The target was Small ribosomal subunit protein uS7 domain-containing protein, from Cryptophyceae.

Target sequence: MSVNIKKKLLISAYLKLFLKQGKQGKTEKLLKLSFSNLKKIKQMNPLLLFLDFIKKARPFCEVKSLRIRGSIQKIPVIIKQNRQKSLVLRWLLTNTVSRNEKTIVESLSKELIETVALQSRTIKVCDEMHKSAELNKIFIQFKN

Starting minibinder sequence: MDEDMDFADLVILARKGNRAAYEEIIRRYSEVIEELENGGYAGSAEPVKRIMQAYIDAAEKALSQ

The two are predicted to dock like this:
Amino acid sequence: MSVNIKKKLLISAYLKLFLKQGKQGKTEKLLKLSFSNLKKIKQMNPLLLFLDFIKKARPFCEVKSLRIRGSIQKIPVIIKQNRQKSLVLRWLLTNTVSRNEKTIVESLSKELIETVALQSRTIKVCDEMHKSAELNKIFIQFKN
Amino acid sequence: MDEDMDFADLVILARKGNRAAYEEIIRRYSEVIEELENGGYAGSAEPVKRIMQAYIDAAEKALSQ
């Protein structure tokens, strides 16, 4: 009972962030049609799929340029949770738009499904961000 | 060390020799690794684990001097 209420509130917050990533009215219509497609054709709970998408594709580390003692150094840093959510939702939108399905509604549905299966462009972008951050680990030094 | 402090600020403090900042960086990476492993995407966890080890190594080197 209370778990369902907490999930609904969490989903509402994520949907608001997603609507801010694109053109608001168009993005809302796209989302509603894609969720109808997932429910009707795939017989999936689209809200649970959306939560699973965020869980699997959100990034944890990125490279950040820091000025330390007059020089700029690129250091791997932990991403704050709100930024993690913004990044993954931005990637969902950009990777959906770049797909070649007949309709953008079908593209969004497939990007969500493929991400949950760990086979999407969004997952690859997340993995590439983590690998790029790792390449900069050699610049981690705490000497005076 | 303040749990709300930005990670970039922690790195700056650690470079100035602040021991509490070293410990908080390691604690936060440990939480991230647990979250990654619980999320079921083991491929993404390996680069993050290597970054954590680099932070641990740097902290141990700094504390030994």

All structures and binding effects described here were predicted by computation, not measured in a laboratory.

The first candidate had lysine in place of the binder's Tyr55, which hydrogen-bonded to the backbone of target Pro76 and lay against Ile140 and Phe142. Predicted affinity fell sharply, and no reliable complex was modelled. A flexible, charged chain probably suited this hydrophobic patch poorly.

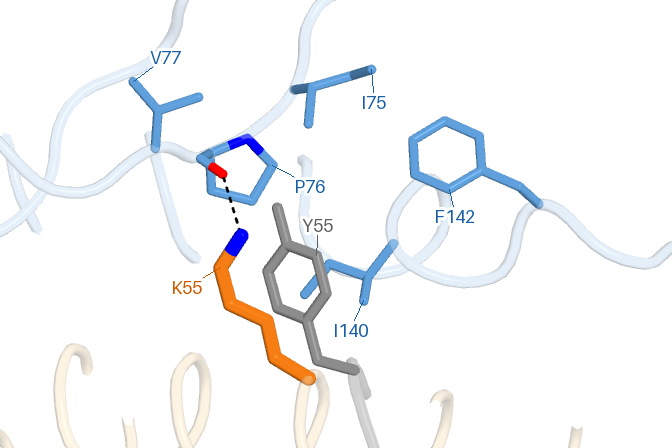
Lysine in place of Tyr55 near target Pro76, Ile140 and Phe142, with the old side chain gray, the new one orange and target residues blue. Each close-up shows one of several predicted models, with close polar atoms joined by dashes; the text goes by what most predictions agree on, which may be fewer bonds.

Asparagine in place of Ile51, which touched target Pro76, Ala133 and Glu134, was paired with leucine in place of Ala59, which touched target Phe142. The pair came out far behind in the prediction, with no dependable binding arrangement. Lost hydrophobic contact or added crowding could have been responsible.

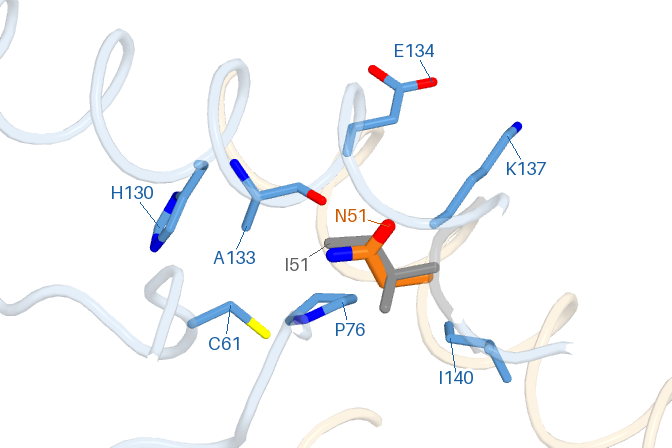
Asparagine in place of Ile51 near target Pro76, Ala133 and Glu134.

Serine was tried in place of both Asp6, salt-bridged to target Lys64 and Lys80, and Val48, which met target Cys61 and His130. The predicted effect was negative. Ser6 only grazed Lys80 and Ser48 kept just Cys61, so either lost charge pairing or reduced packing may have mattered.

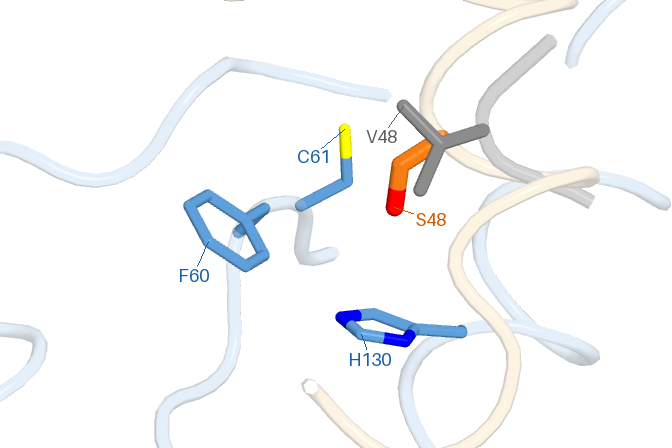
Serine in place of Val48 near target Cys61 and His130.

Next came tyrosine in place of Arg15 and leucine in place of Arg50. Arg15 touched target Ile68 and hydrogen-bonded to Gln73 and the backbone of Phe139 and Gln141; Arg50 formed a salt bridge with target Glu134. Predicted affinity rose, and this candidate became the incumbent. Tyr15 kept Ile68 and the backbone bonds while adding packing against Gln141 and Phe142, plausibly through its ring. Leu50 still rested on Glu134.

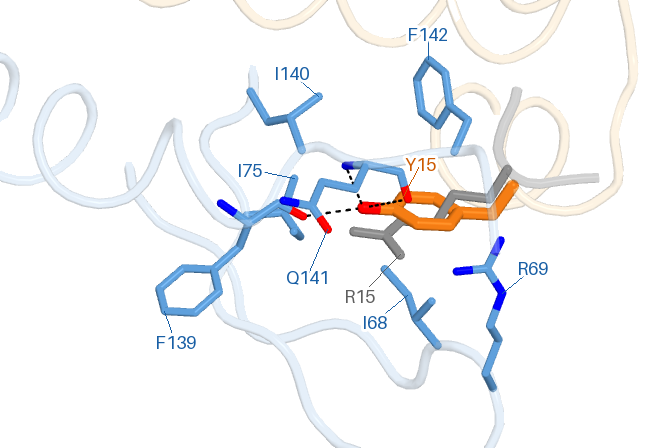
Tyrosine in place of Arg15 near target Ile68, Phe139, Gln141 and Phe142.

Glutamine in place of Ala58, a neighbor of target Ile140 and Phe142, left predicted affinity about level, and the incumbent stayed. Gln58 added contact with target Gln141 and a hydrogen bond to the Phe142 backbone, gains perhaps offset by the cost of ordering a longer polar chain.

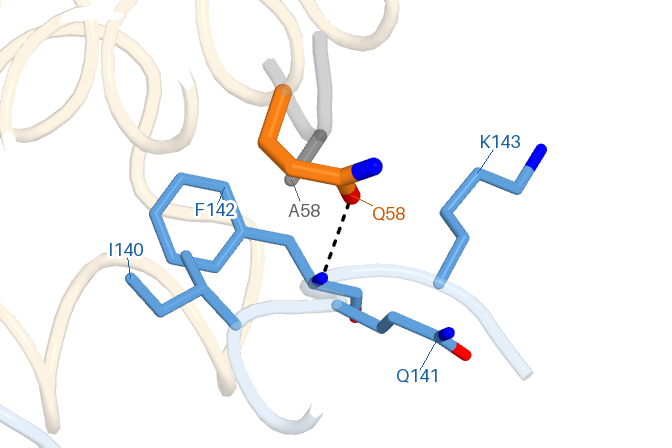
Glutamine in place of Ala58 near target Ile140, Gln141 and Phe142.

Isoleucine in place of Val32, which touched target Phe60 and Ile78, was combined with proline in place of Ala42, which touched target Leu118 and Lys56 and shared a backbone hydrogen bond with the latter. This candidate came out ahead in the prediction, and both substitutions were carried forward. Ile32 touched Ile78 and Pro42 made no persistent contact, while the binder's Asn38 and Ser44 gained hydrogen bonds to target Lys55 and His130. A rearrangement around the start of the third helix may have helped, but neither substitution was isolated.

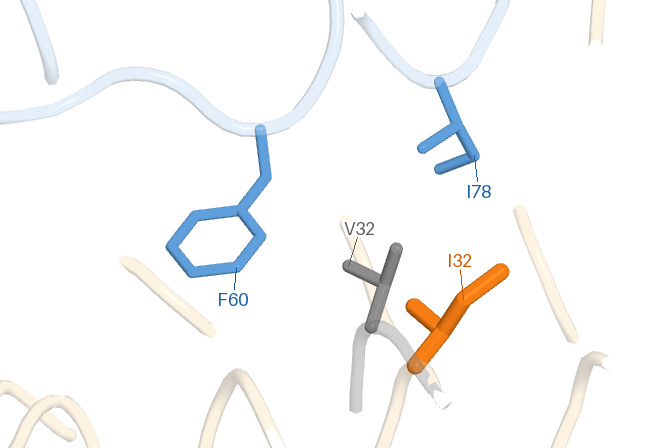
Isoleucine in place of Val32 near target Phe60 and Ile78.

With leucine in place of Val11, which sat against target Leu66, predicted affinity fell. Leu11 met target Phe142 instead, and the binder's Phe7 lost target Val77, suggesting that the larger side chain disturbed the seating of the first helix.

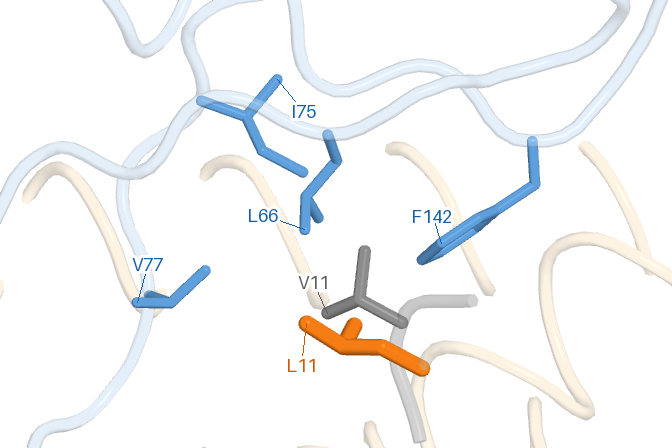
Leucine in place of Val11 near target Leu66, Val77 and Phe142.

Another candidate had arginine in place of Gly43, which had no lasting contact with the target. It came out behind in the prediction. Arg43 only brushed target Asp127, so its charge apparently found no useful partner, and the binder's Glu35 lost a hydrogen bond to target Gln81.

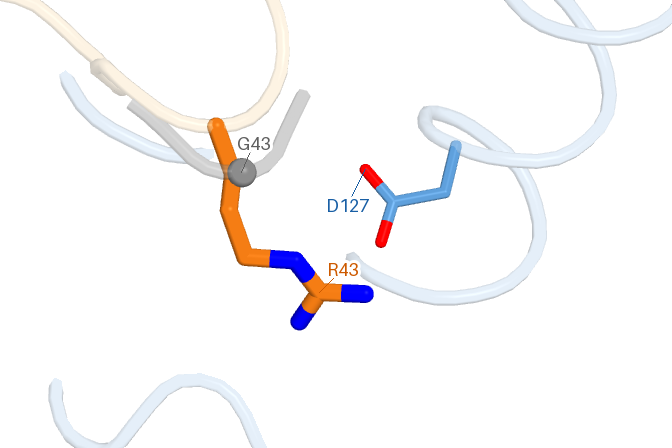
Arginine in place of Gly43 near target Asp127.

Proline was introduced in place of Gly40, a loop residue in marginal contact with target Lys56. The predicted effect was positive, making this the new incumbent. Pro40 nestled against target Lys55 and Lys56; its ring probably stiffened the loop while offering a nonpolar surface to the lysines' hydrocarbon stems.

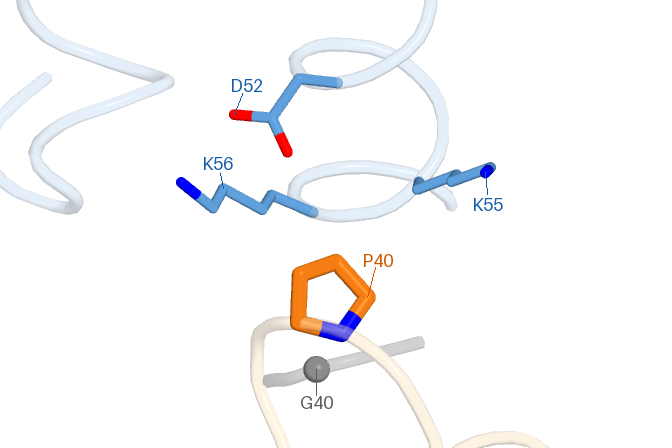
Proline in place of Gly40 near target Lys55 and Lys56.

Methionine in place of Leu50, beside target Glu134, accompanied phenylalanine in place of Ala58, beside target Ile140 and Phe142. Predicted affinity fell steeply. Met50 kept Glu134, but Phe58 lost Phe142, as did the binder's Ala14 and Tyr22. A rigid ring may have crowded a site that had tolerated flexible glutamine, although methionine could also have contributed.

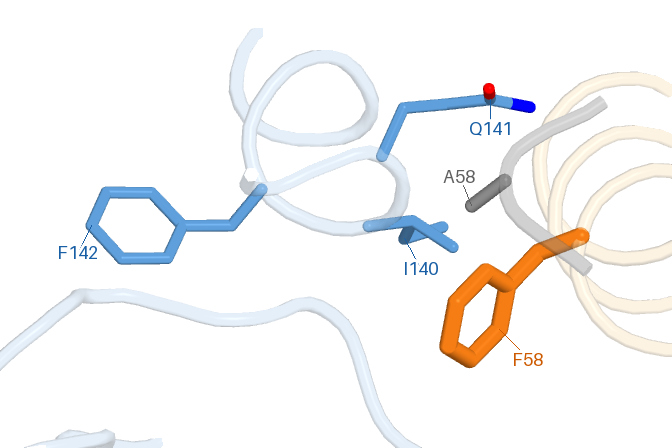
Phenylalanine in place of Ala58 near target Ile140 and Phe142.

Arginine was restored in place of Tyr15, which by then lay against target Ile68, Arg69, Gln141 and Phe142 and hydrogen-bonded to the backbone of Phe139 and Gln141. This reversal came out far behind in the prediction. Arg15 merely skimmed target Gln141 and Lys143, supporting a role for tyrosine as an anchor in a positively charged neighborhood.

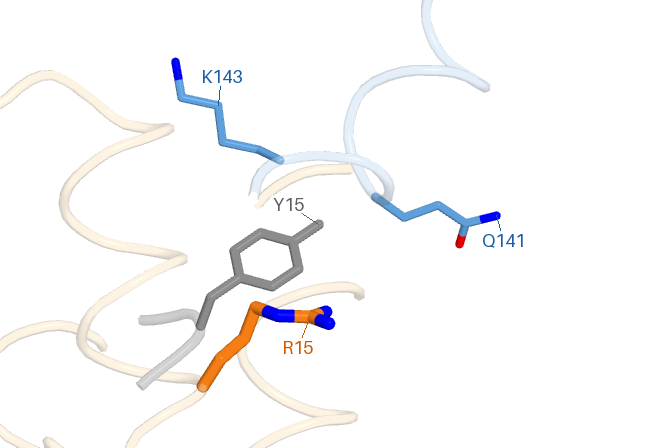
Arginine in place of Tyr15 near target Gln141 and Lys143, with the earlier binder superimposed on the new pose.

Tryptophan in place of Ala14, which touched target Phe142, was tested with glutamate in place of Tyr41, which touched target Lys56, Leu118 and Ile123 and hydrogen-bonded to Asp127. The predicted effect was strongly negative, and no trustworthy complex emerged. Tryptophan may have been too bulky, or glutamate may have sacrificed the ring's packing while repelling Asp127.

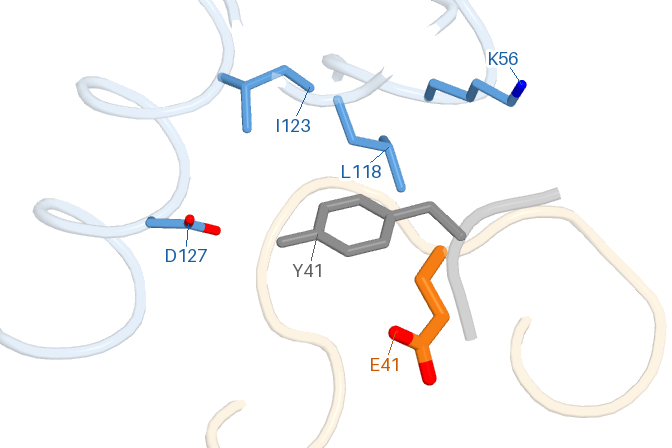
Glutamate in place of Tyr41 near target Lys56, Leu118, Ile123 and Asp127.

One candidate combined serine in place of Pro40, which leaned on target Lys55 and Lys56, with methionine in place of Ala62, which scarcely reached target Phe142. Predicted affinity fell substantially. Ser40 held no stable contact; Met62 engaged target Phe142 and Lys143, but the binder's first helix lost target Leu66 and Val77. A looser loop or displacement by methionine could have explained the fall.

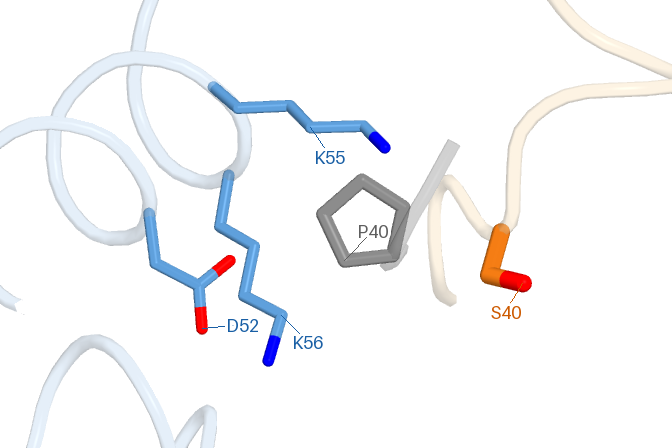
Serine in place of Pro40 near target Lys55 and Lys56.

Lysine in place of Ala14, next to target Phe142, was joined by leucine in place of Ile32, which in the incumbent met target Phe60 and Ile78. The prediction put this candidate far behind. The binder shifted, neither new residue kept a contact, and its Lys16 approached the like-charged target Arg69. Extra size and charge at 14 or altered branching at 32 may have spoiled the fit.

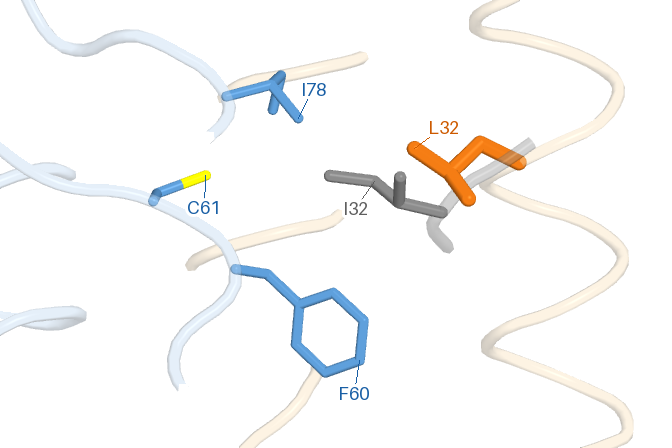
Leucine in place of Ile32 near target Phe60 and Ile78.

For arginine in place of Leu50, which rested on target Glu134, the predicted effect was negative. Arg50 regained the salt bridge with Glu134 but lay close to target Lys137, and that repulsion may have outweighed the attraction.

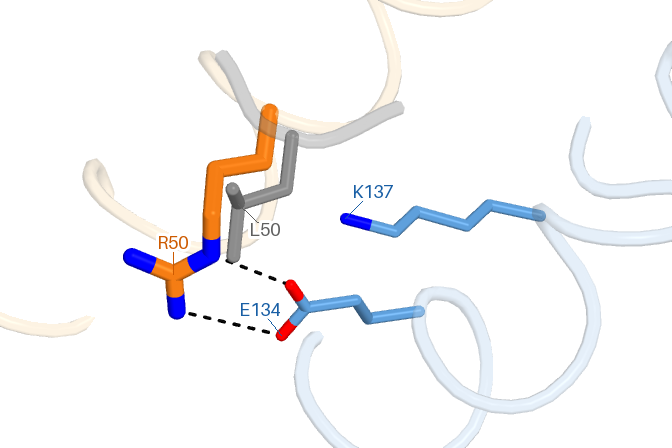
Arginine in place of Leu50 near target Glu134 and Lys137.

Serine in place of Tyr29, which touched target Cys61 and Ile78, was paired with histidine in place of Tyr55, which contacted target Pro76, Ile140 and Phe142. Predicted affinity was essentially unchanged, and neither substitution was kept. Ser29 hardly reached Ile78. His55 lost Phe142 but retained Ile140 and the hydrogen bond to the Pro76 backbone, suggesting that a hydrogen-bonding ring could serve where lysine had not.

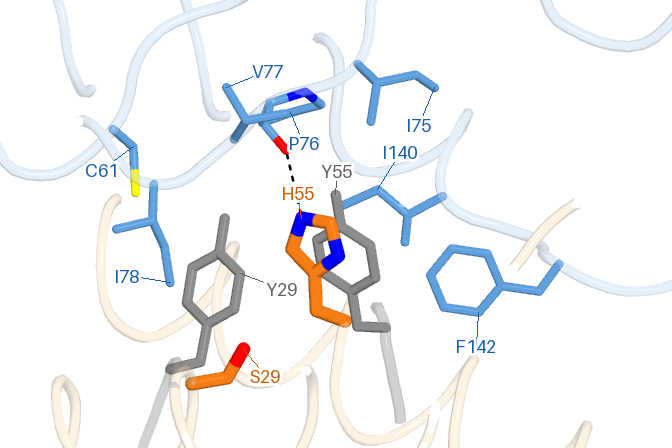
Histidine in place of Tyr55 and serine in place of Tyr29 near target Cys61, Pro76, Ile78, Ile140 and Phe142.

Serine in place of Tyr29, the neighbor of target Cys61 and Ile78, was also tried with threonine in place of Pro47, which touched target His130 and Glu134. The predicted effect was roughly neutral, so the incumbent remained. Thr47 preserved those contacts while Ser29 had none, again hinting that Tyr29 was dispensable.

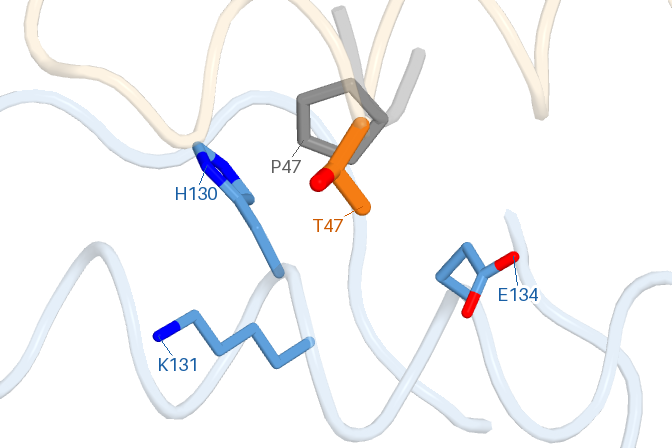
Threonine in place of Pro47 near target His130 and Glu134.

The best design carried Tyr15, Ile32, Pro40, Pro42 and Leu50. It came out far ahead of the start in the prediction, with a confidently modelled interface.

Final sequence: MDEDMDFADLVILAYKGNRAAYEEIIRRYSEIIEELENGPYPGSAEPVKLIMQAYIDAAEKALSQ

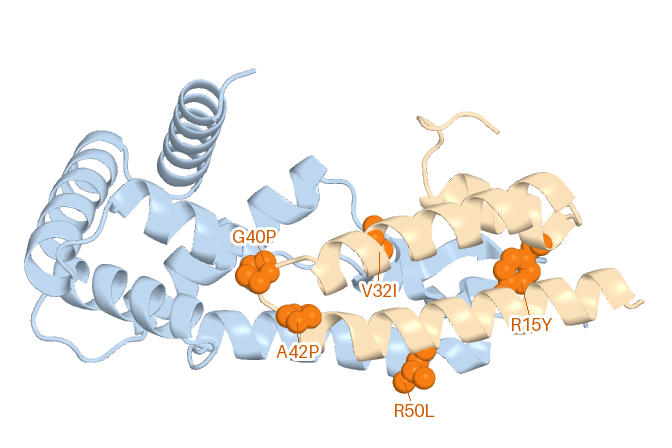
The final complex, with the target pale blue, the binder pale orange and side chains that differ from the start as orange spheres.

Overall, the predictions favored rings capable of hydrogen bonding around target residues 139 to 142: tyrosine at binder position 15, and tyrosine or possibly histidine at 55, which also bonded to the target's Pro76 backbone. They favored valine at 11 against target Leu66, proline at 40 against target Lys55 and Lys56, and leucine at 50 between target Glu134 and Lys137.

Evidence from paired substitutions was less direct. It supported Ile32 with Pro42, and retaining the binder's Asp6 near target Lys80, Tyr41 against target Leu118, Ile123 and Asp127, and Val48 and Ile51 near target Cys61. Alanines at binder positions 14, 58, 59 and 62 appeared to leave room for target Phe142, although 58 accepted glutamine, and positions 29 and 47 seemed permissive.

The predictions disfavored positive charge at binder positions 15, 43, 50 and 55 against this lysine-rich target, even where a salt bridge formed, and more tentatively disfavored bulky hydrophobic additions around target Phe142.